Scientist: This site on RsfS, the ribosomal silencing factor from a Deltaproteobacteria bacterium, mixes aromatic and aliphatic side chains with many acidic ones. A binder has to cover the greasy surface without stripping water from charges it cannot partner. Our starting point is a 92-residue minibinder.

The target sequence is MDSRERAFLIGQLAEEKKASKVTVLDLAGLTDIADFFVIADGASERQVRTIAETVELEMKNRGVRPVSVEGMDEGRWVIIDYGDVIAHVFLEPLRELYDLESLWIEAKRYNPEGENKI

The starting binder is DDDDEVVEEYAKALKRIFISFLREMDRLVKSSKDEDLTAEKIQKGWPVIYKYFKEFSKSKDSEDAEENLRELVKEFKEELKEVLEEFEEALQ

Co-folded model of the target and the binder:
């Protein structure tokens, strides 16, 4: 499974768990820390934790473990680093406040089904 | 191969500093009651991050890559620390 397939799988798992506005960012050529970000939000701290825990569990069942997990206990901003893909699950107001996506305006963006988002 | 390992190790360091900054920023955001200050301080961090990610990409292909990447990672950490310290001071 290459990094692109891993990113879209993570996005699909988040969407299945009712995460909102799931976005796959292609960072190839824009940074050296990862190939993709997957960004999503939940409506509550509990939902954020549930989304992130489900992603981690389902990836583990496929033999993929993260390098690190940050913020899981609080459910404000969970960061799951898979090496080549970094997943960000935000509490919805914090996603808007941080606007992490604006850091890479030129990045190609996709929904979890692979459709290009402008 | 040895050059590829050096670049990879410094990229991991860059990522560690980036993620650490995000965690520390959210800690300060969580404690802040001033929305305008909070938005201002968040927006000071992103240009620093973008600058250093771009500079890393250029420096990894340089003749003295190891030395250049080492200095870049050091400077990145220092500049992000200044962003966090300014935010923390403003909260006092």
């Amino acid at each position: 499974m290459d990094s692109r397939e891993r990113a879209f799988l993570i996005g699909q798992l988040a969407e299945e768990k009712k995460a909102s506005k799931v976005t796959v960012l292609d960072l190839a050529g824009l940074t050296d820390i990862a190939d993709f970000f997957v960004i999503a939000d939940g409506a509550s701290e509990r939902q954020v934790r549930t989304i992130a825990e489900t992603v981690e569990l389902e990836m583990k069942n496929r033999g993929v473990r993260p390098v690190s997990v940050e913020g899981m206990d609080e459910g404000r901003w969970v960061i799951i680093d898979y090496g080549d893909v970094i997943a960000h699950v935000f509490l919805e107001p914090l996603r808007e406040l941080y606007d992490l996506e604006s850091l890479w305006i030129e990045a190609k963006r996709y929904n979890p089904e692979g459709e290009n988002k402008i | 191969d040895d050059d590829d390992e050096v670049v990879e190790e410094y990229a991991k360091a860059l990522k560690r500093i980036f993620i650490s900054f995000l965690r520390e920023m959210d800690r300060l955001v969580k404690s802040s009651k001033d929305e305008d200050l909070t938005a201002e301080k968040i927006q000071k961090g992103w240009p620093v991050i973008y600058k250093y990610f771009k500079e890393f990409s250029k420096s990894k292909d340089s003749e003295d890559a190891e030395e250049n990447l080492r200095e870049l990672v050091k400077e990145f950490k220092e500049e992000l620390k200044e962003v966090l310290e300014e935010f923390e001071e403003a909260l006092q």

How do they meet?

Colleague: All the structures here come from models, and every effect on binding is predicted from them, not measured. The binder's first helix runs past the target's I33, D81, W77 and Y98, while its second lies against L97, L103, W104 and the loop around T31. Each mutant is compared with the template, meaning the best design so far.

Scientist: What does F18Y+W46D do to the binder?

Colleague: It is predicted to bind worse. F18 rests against the target's I33 and F37, whereas tyrosine only grazes F37 and L100. W46 covers the target's Y98, L100 and L103 and hydrogen-bonds to the Y98 backbone, but aspartate keeps only L103. Both substitutions bring polarity to hydrophobic surface, so either could be responsible.

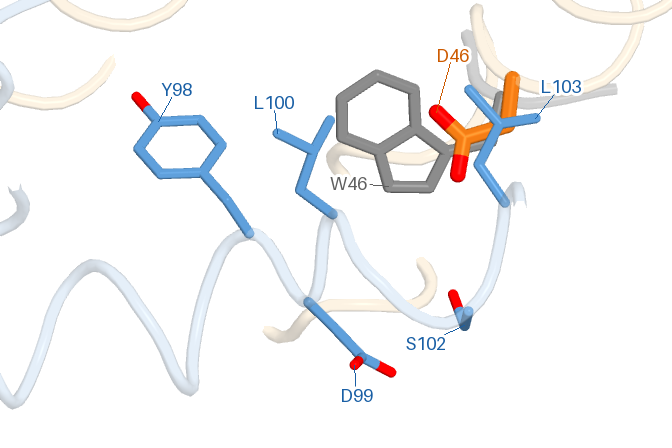
Binder W46D near target Y98, L100 and L103, with the old side chain gray, the new one orange and target residues blue. Here and below, any dashes link polar atoms that lie close in one sampled model; the description keeps to bonds found in a majority of the models.

Scientist: How about R23E+D26I in the first helix?

Colleague: The calculation strongly disfavors it. Binder R23 forms a salt bridge with target E70, and glutamate puts like charges together instead. Isoleucine at 26 reaches the target's W77 and I79, but gives up a salt bridge to R76 and hydrogen bonds to Y98. The added hydrophobic contact apparently cannot repay the combined polar losses.

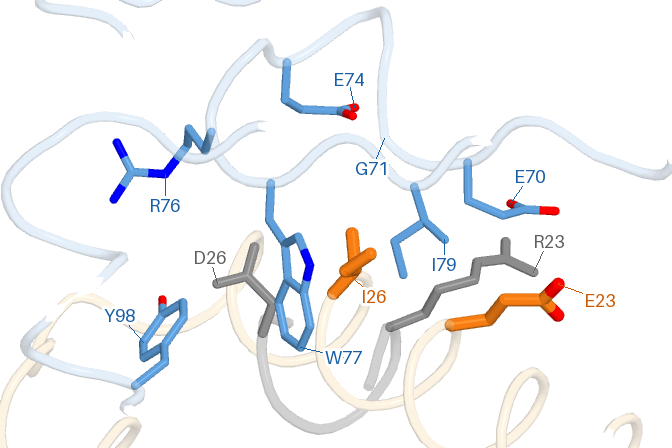
Binder R23E+D26I among target E70, R76, W77, I79 and Y98.

Scientist: And K15R, earlier in that helix?

Colleague: This mutant is predicted to bind better and becomes the template. Like lysine, arginine pairs with target D81 and hydrogen-bonds to the I33 backbone, though it lies against G83 without bonding to it. Elsewhere, binder Y50 gains contact with target W104, and binder F18 loses target I33. Arginine's broader charged group may suit this spot, or the benefit may lie in those adjustments.

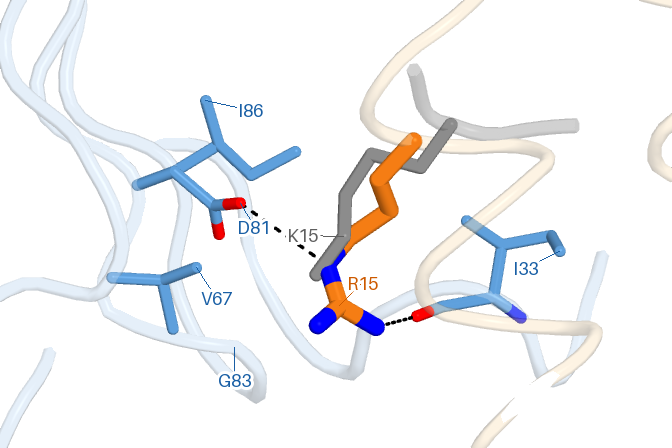
Binder K15R beside target I33, D81, G83 and I86.

Scientist: What happens with R15K+R23M?

Colleague: The prediction is essentially unchanged, so the template stays. Lysine keeps the bridge to target D81 and recovers its hydrogen bond to G83. Methionine at 23 touches target E70, as arginine does, and adds W77 and I79. That packing might offset the return to lysine, but the pair doesn't separate the effects.

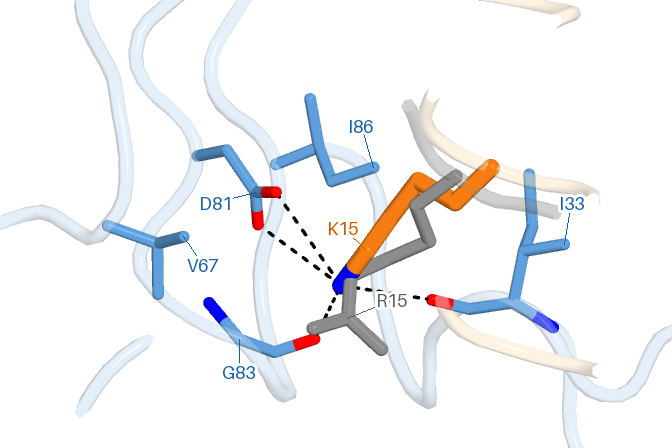
Binder R15K beside target I33, D81 and G83.

Scientist: And R23F+F56Q, one in each helix?

Colleague: It is computed to be highly unfavorable. In the template, R23 touches target E70, and F56 lies on target D32 and I33. The mutant has no reliable modelled placement, so there are no new contacts to explain the result.

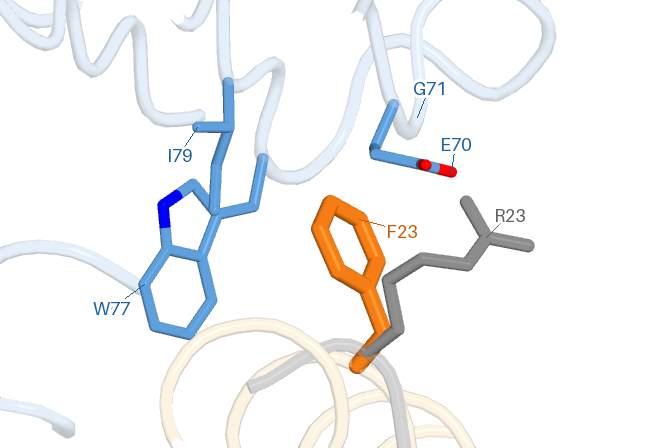
Binder R23F with target E70, G71, W77 and I79.

Scientist: What about W46H alone?

Colleague: The calculation disfavors it. Histidine preserves the hydrogen bond to the target's Y98 backbone, but touches D99 in place of Y98, L100 and L103. This suggests that the hydrogen bond is insufficient by itself, and that tryptophan's broad nonpolar face matters.

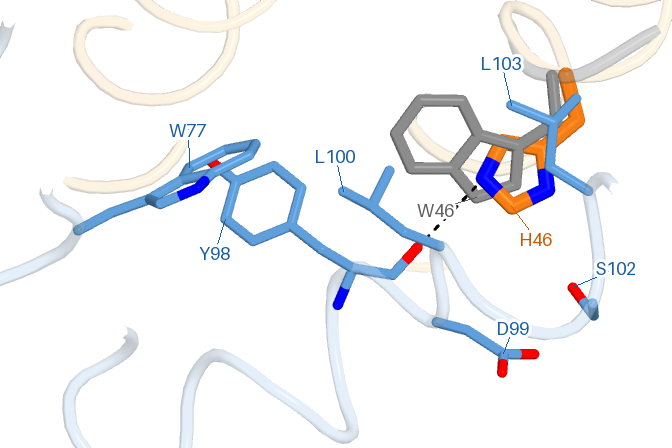
Binder W46H near target Y98, D99, L100 and L103.

Scientist: How does M25F+W46R fare?

Colleague: It is predicted to bind much worse. Phenylalanine at 25 settles against target Y98, which methionine only brushes. Arginine at 46 hydrogen-bonds to target S102 and the backbones of Y98 and D99, yet retains only L103 from tryptophan's packing. Lost hydrophobic cover would fit the other replacements of W46, although M25F may contribute.

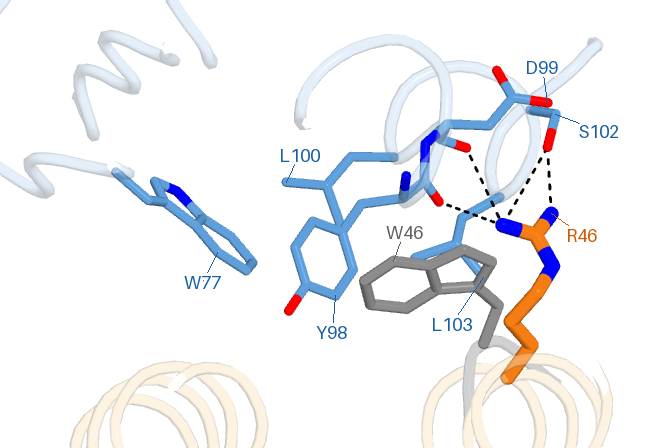
Binder W46R near target Y98, D99, S102 and L103.

Scientist: What comes of D26E?

Colleague: It is computed to be neutral and isn't carried forward. Glutamate keeps the salt bridge to target R76 and the hydrogen bonds to Y98, while avoiding aspartate's close approach to E74. Either length of acid seems able to serve these partners.

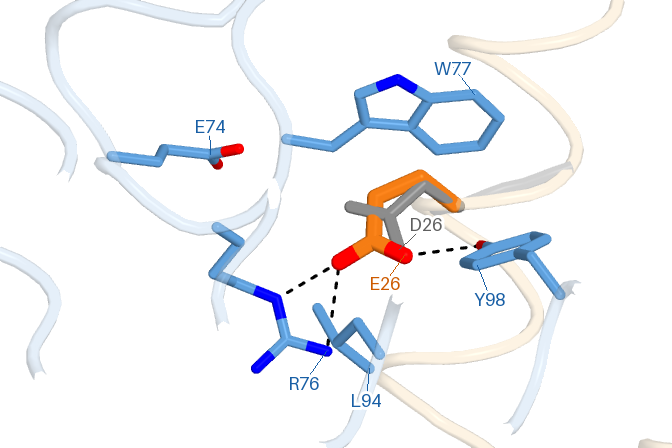
Binder D26E among target E74, R76 and Y98.

Scientist: And R15W?

Colleague: That is strongly disfavored by the calculation. The salt bridge to target D81 and the hydrogen bond to I33 disappear. Tryptophan lies against the target's I33, F37, H88, L100 and W104, and the binder shifts, with its F18 leaving target F37. The ring finds hydrophobic partners, but apparently at the expense of the existing fit.

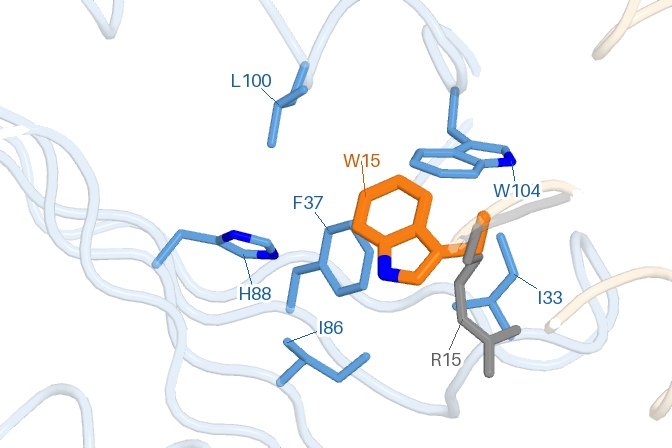
Binder R15W near target I33, F37, H88 and W104, with the old binder laid onto the new pose.

Scientist: What does R15K+A39K give?

Colleague: Predicted binding stays about level, and the template is retained. Lysine at 15 again preserves the bridge to target D81. In the second helix, A39 has no consistent partner, while lysine reaches target L97. The extra contact brings no net gain in this combination.

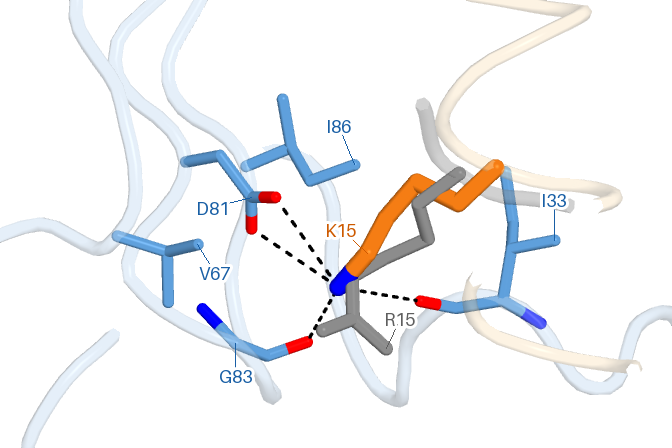
Binder R15K with target I33, D81, G83 and I86.

Scientist: How about R15A?

Colleague: The mutant is predicted to bind far worse. Alanine still touches target I33, but cannot hydrogen-bond to its backbone or pair with D81. Binder Y50 also loses its contact with target W104 and its hydrogen bond to E106. Taken with the lysine and tryptophan mutants, this points to a need for a long, positive side chain.

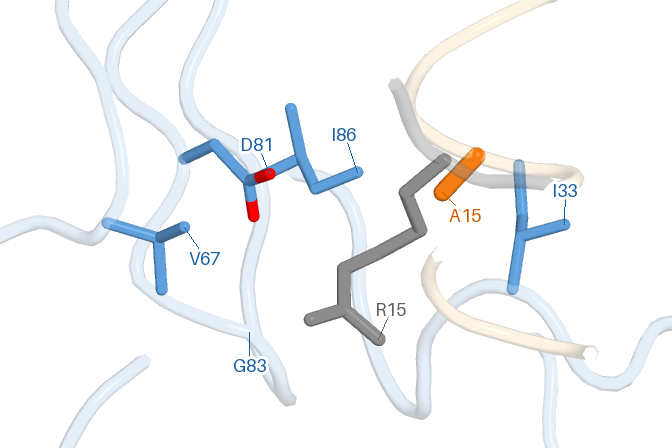
Binder R15A beside target I33, D81 and I86.

Scientist: What does F53Y do in the second helix?

Colleague: It is computed to be unfavorable. Both rings lie against the target's T31, I33 and W104, with the same backbone hydrogen bond to T31. Binder K54 loses touch with target L30, but the contacts offer no clear explanation.

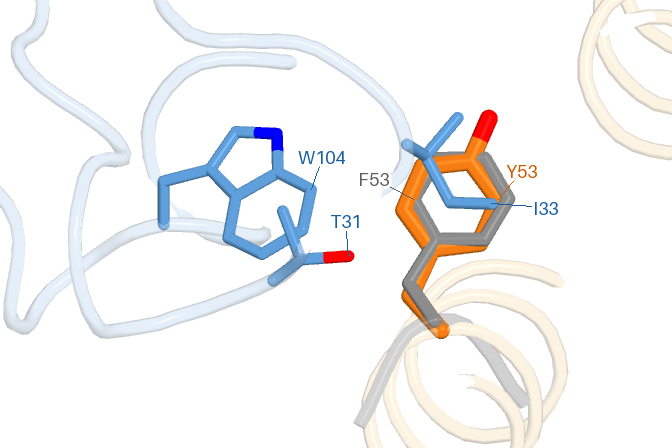
Binder F53Y against target T31, I33 and W104.

Scientist: And Q43N+F53S?

Colleague: The calculation favors this pair, and both substitutions join K15R in the template. Q43 only skims the target's Y98, D99 and S102, and asparagine has no lasting contact. Serine at 53 gives up target I33 and W104 but touches and hydrogen-bonds to T31. Meanwhile, binder F18 picks up target I33, and binder I49 picks up target W104. A small polar residue may suit the loop while others cover the hydrophobic surface, though neither substitution can be credited alone.

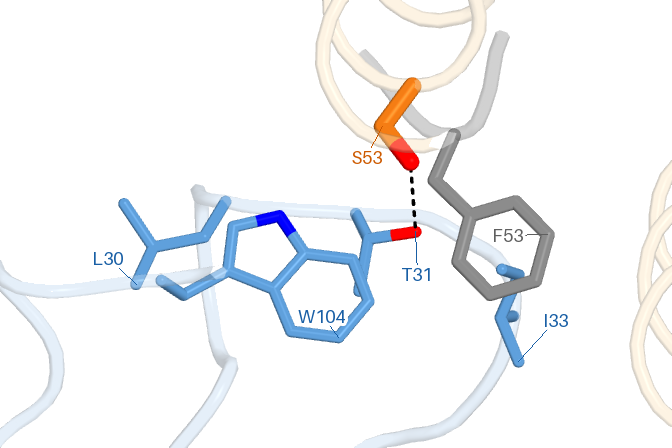
Binder F53S near target L30, T31, I33 and W104.

Scientist: What about M25L?

Colleague: The calculation is indifferent to it, so methionine stays. Leucine makes fuller contact with target Y98, but binder D26 loses its backbone hydrogen bond with that same residue. The two effects may cancel.

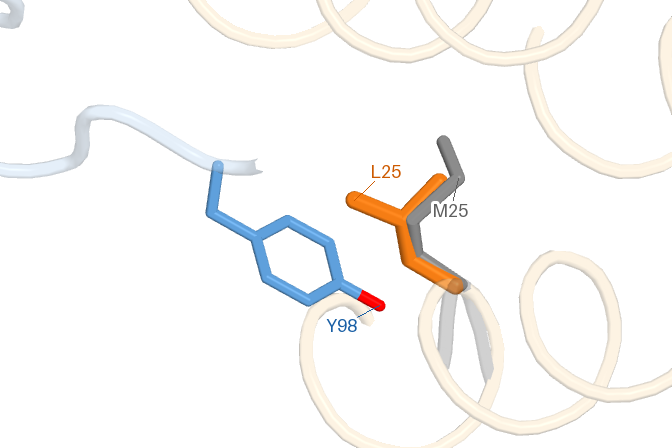
Binder M25L next to target Y98.

Scientist: And R23M by itself?

Colleague: It is predicted to bind about as well, leaving the template unchanged. Here R23 touches target E70, forms a salt bridge with E74 and hydrogen-bonds to the W77 backbone. Methionine simply rests on E70 and I79. A flexible nonpolar chain can apparently stand in, so this charge looks dispensable.

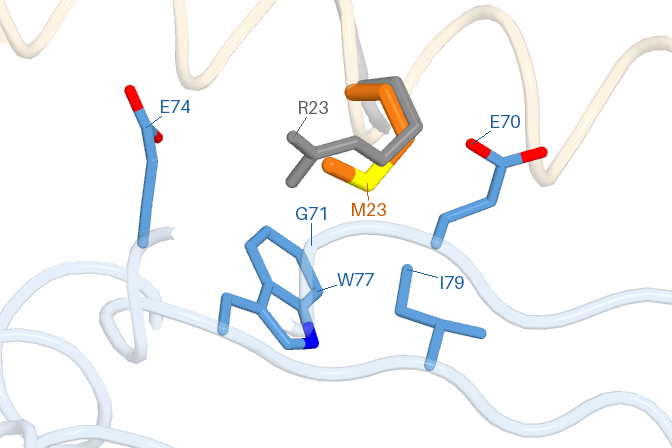
Binder R23M among target E70, E74, W77 and I79.

Scientist: How does R23Y+S53R turn out?

Colleague: It is computed to be very unfavorable. Tyrosine at 23 lies on target E70 and G71, without arginine's bonds to E74 and W77. Arginine at 53 leaves target T31 for W104, the L103 backbone and a salt bridge with E106. Binder K30 also loses its bridge to target E74. Either bulky replacement might disturb the fit, despite the new pairing.

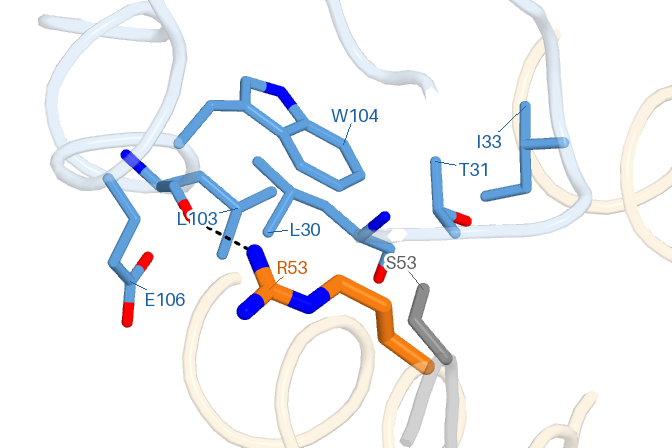
Binder S53R with target T31, L103, W104 and E106.

Scientist: What happens with L22F in the first helix?

Colleague: Much worse binding is predicted. Leucine sits on the target's W77 and I79, and phenylalanine extends to H88 and L100 as well. However, binder W46 loses target L100, and binder D26 loses target W77. The larger ring probably crowds its neighbours away from their partners.

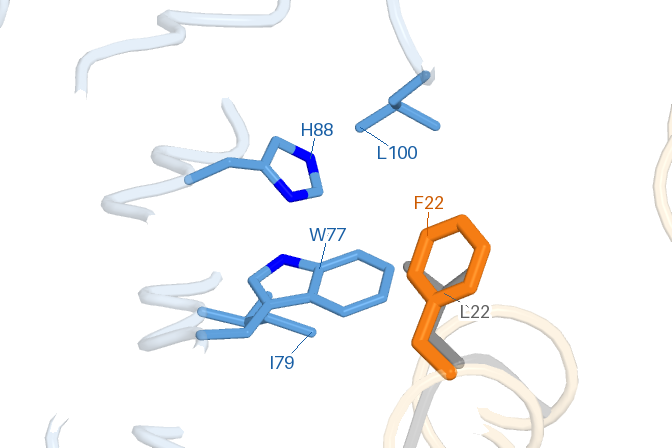
Binder L22F among target W77, I79, H88 and L100.

Scientist: Which design comes out best overall?

Colleague: The one carrying K15R+Q43N+F53S. It is predicted to bind better than the starting binder, and its interface is modelled with confidence.

Its sequence is DDDDEVVEEYAKALRRIFISFLREMDRLVKSSKDEDLTAEKINKGWPVIYKYSKEFSKSKDSEDAEENLRELVKEFKEELKEVLEEFEEALQ

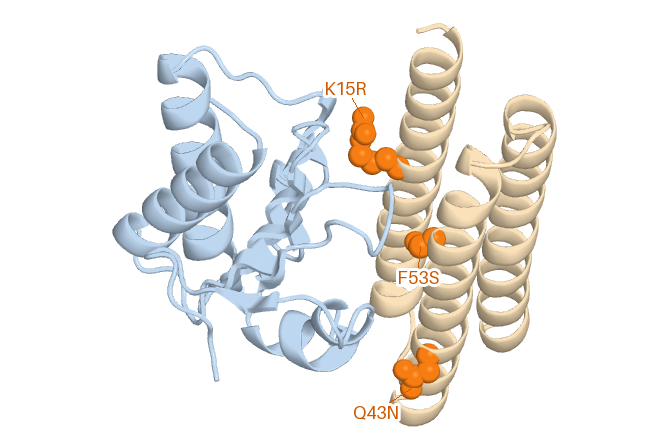
The whole final complex, with the target pale blue, the binder pale orange and the side chains changed by K15R+Q43N+F53S as orange spheres.

Scientist: So what does this target want from a binder?

Colleague: The predictions favor a closely fitted hydrophobic centre flanked by matched charges. Binder position 46 is best served by tryptophan, covering target Y98, L100 and L103, and position 22 by leucine on target W77 and I79. Binder F18 adds cover on target I33 and F37. Position 15 calls for a long positive side chain facing target D81, preferably arginine. Either acid at 26 suits target R76 and Y98. Serine at 53, beside target T31, is favored together with Q43N, while 23 accepts arginine or methionine.

The calculation argues against removing the charge at 15, enlarging 22 to phenylalanine, replacing W46 with polar or charged residues, or placing tyrosine at 53. Glutamate or aromatics at 23, tyrosine at 18, isoleucine at 26 and arginine at 53 are also suspect, though only from paired substitutions. Added contact seems to be a poor bargain here when it displaces the interactions that already carry the interface.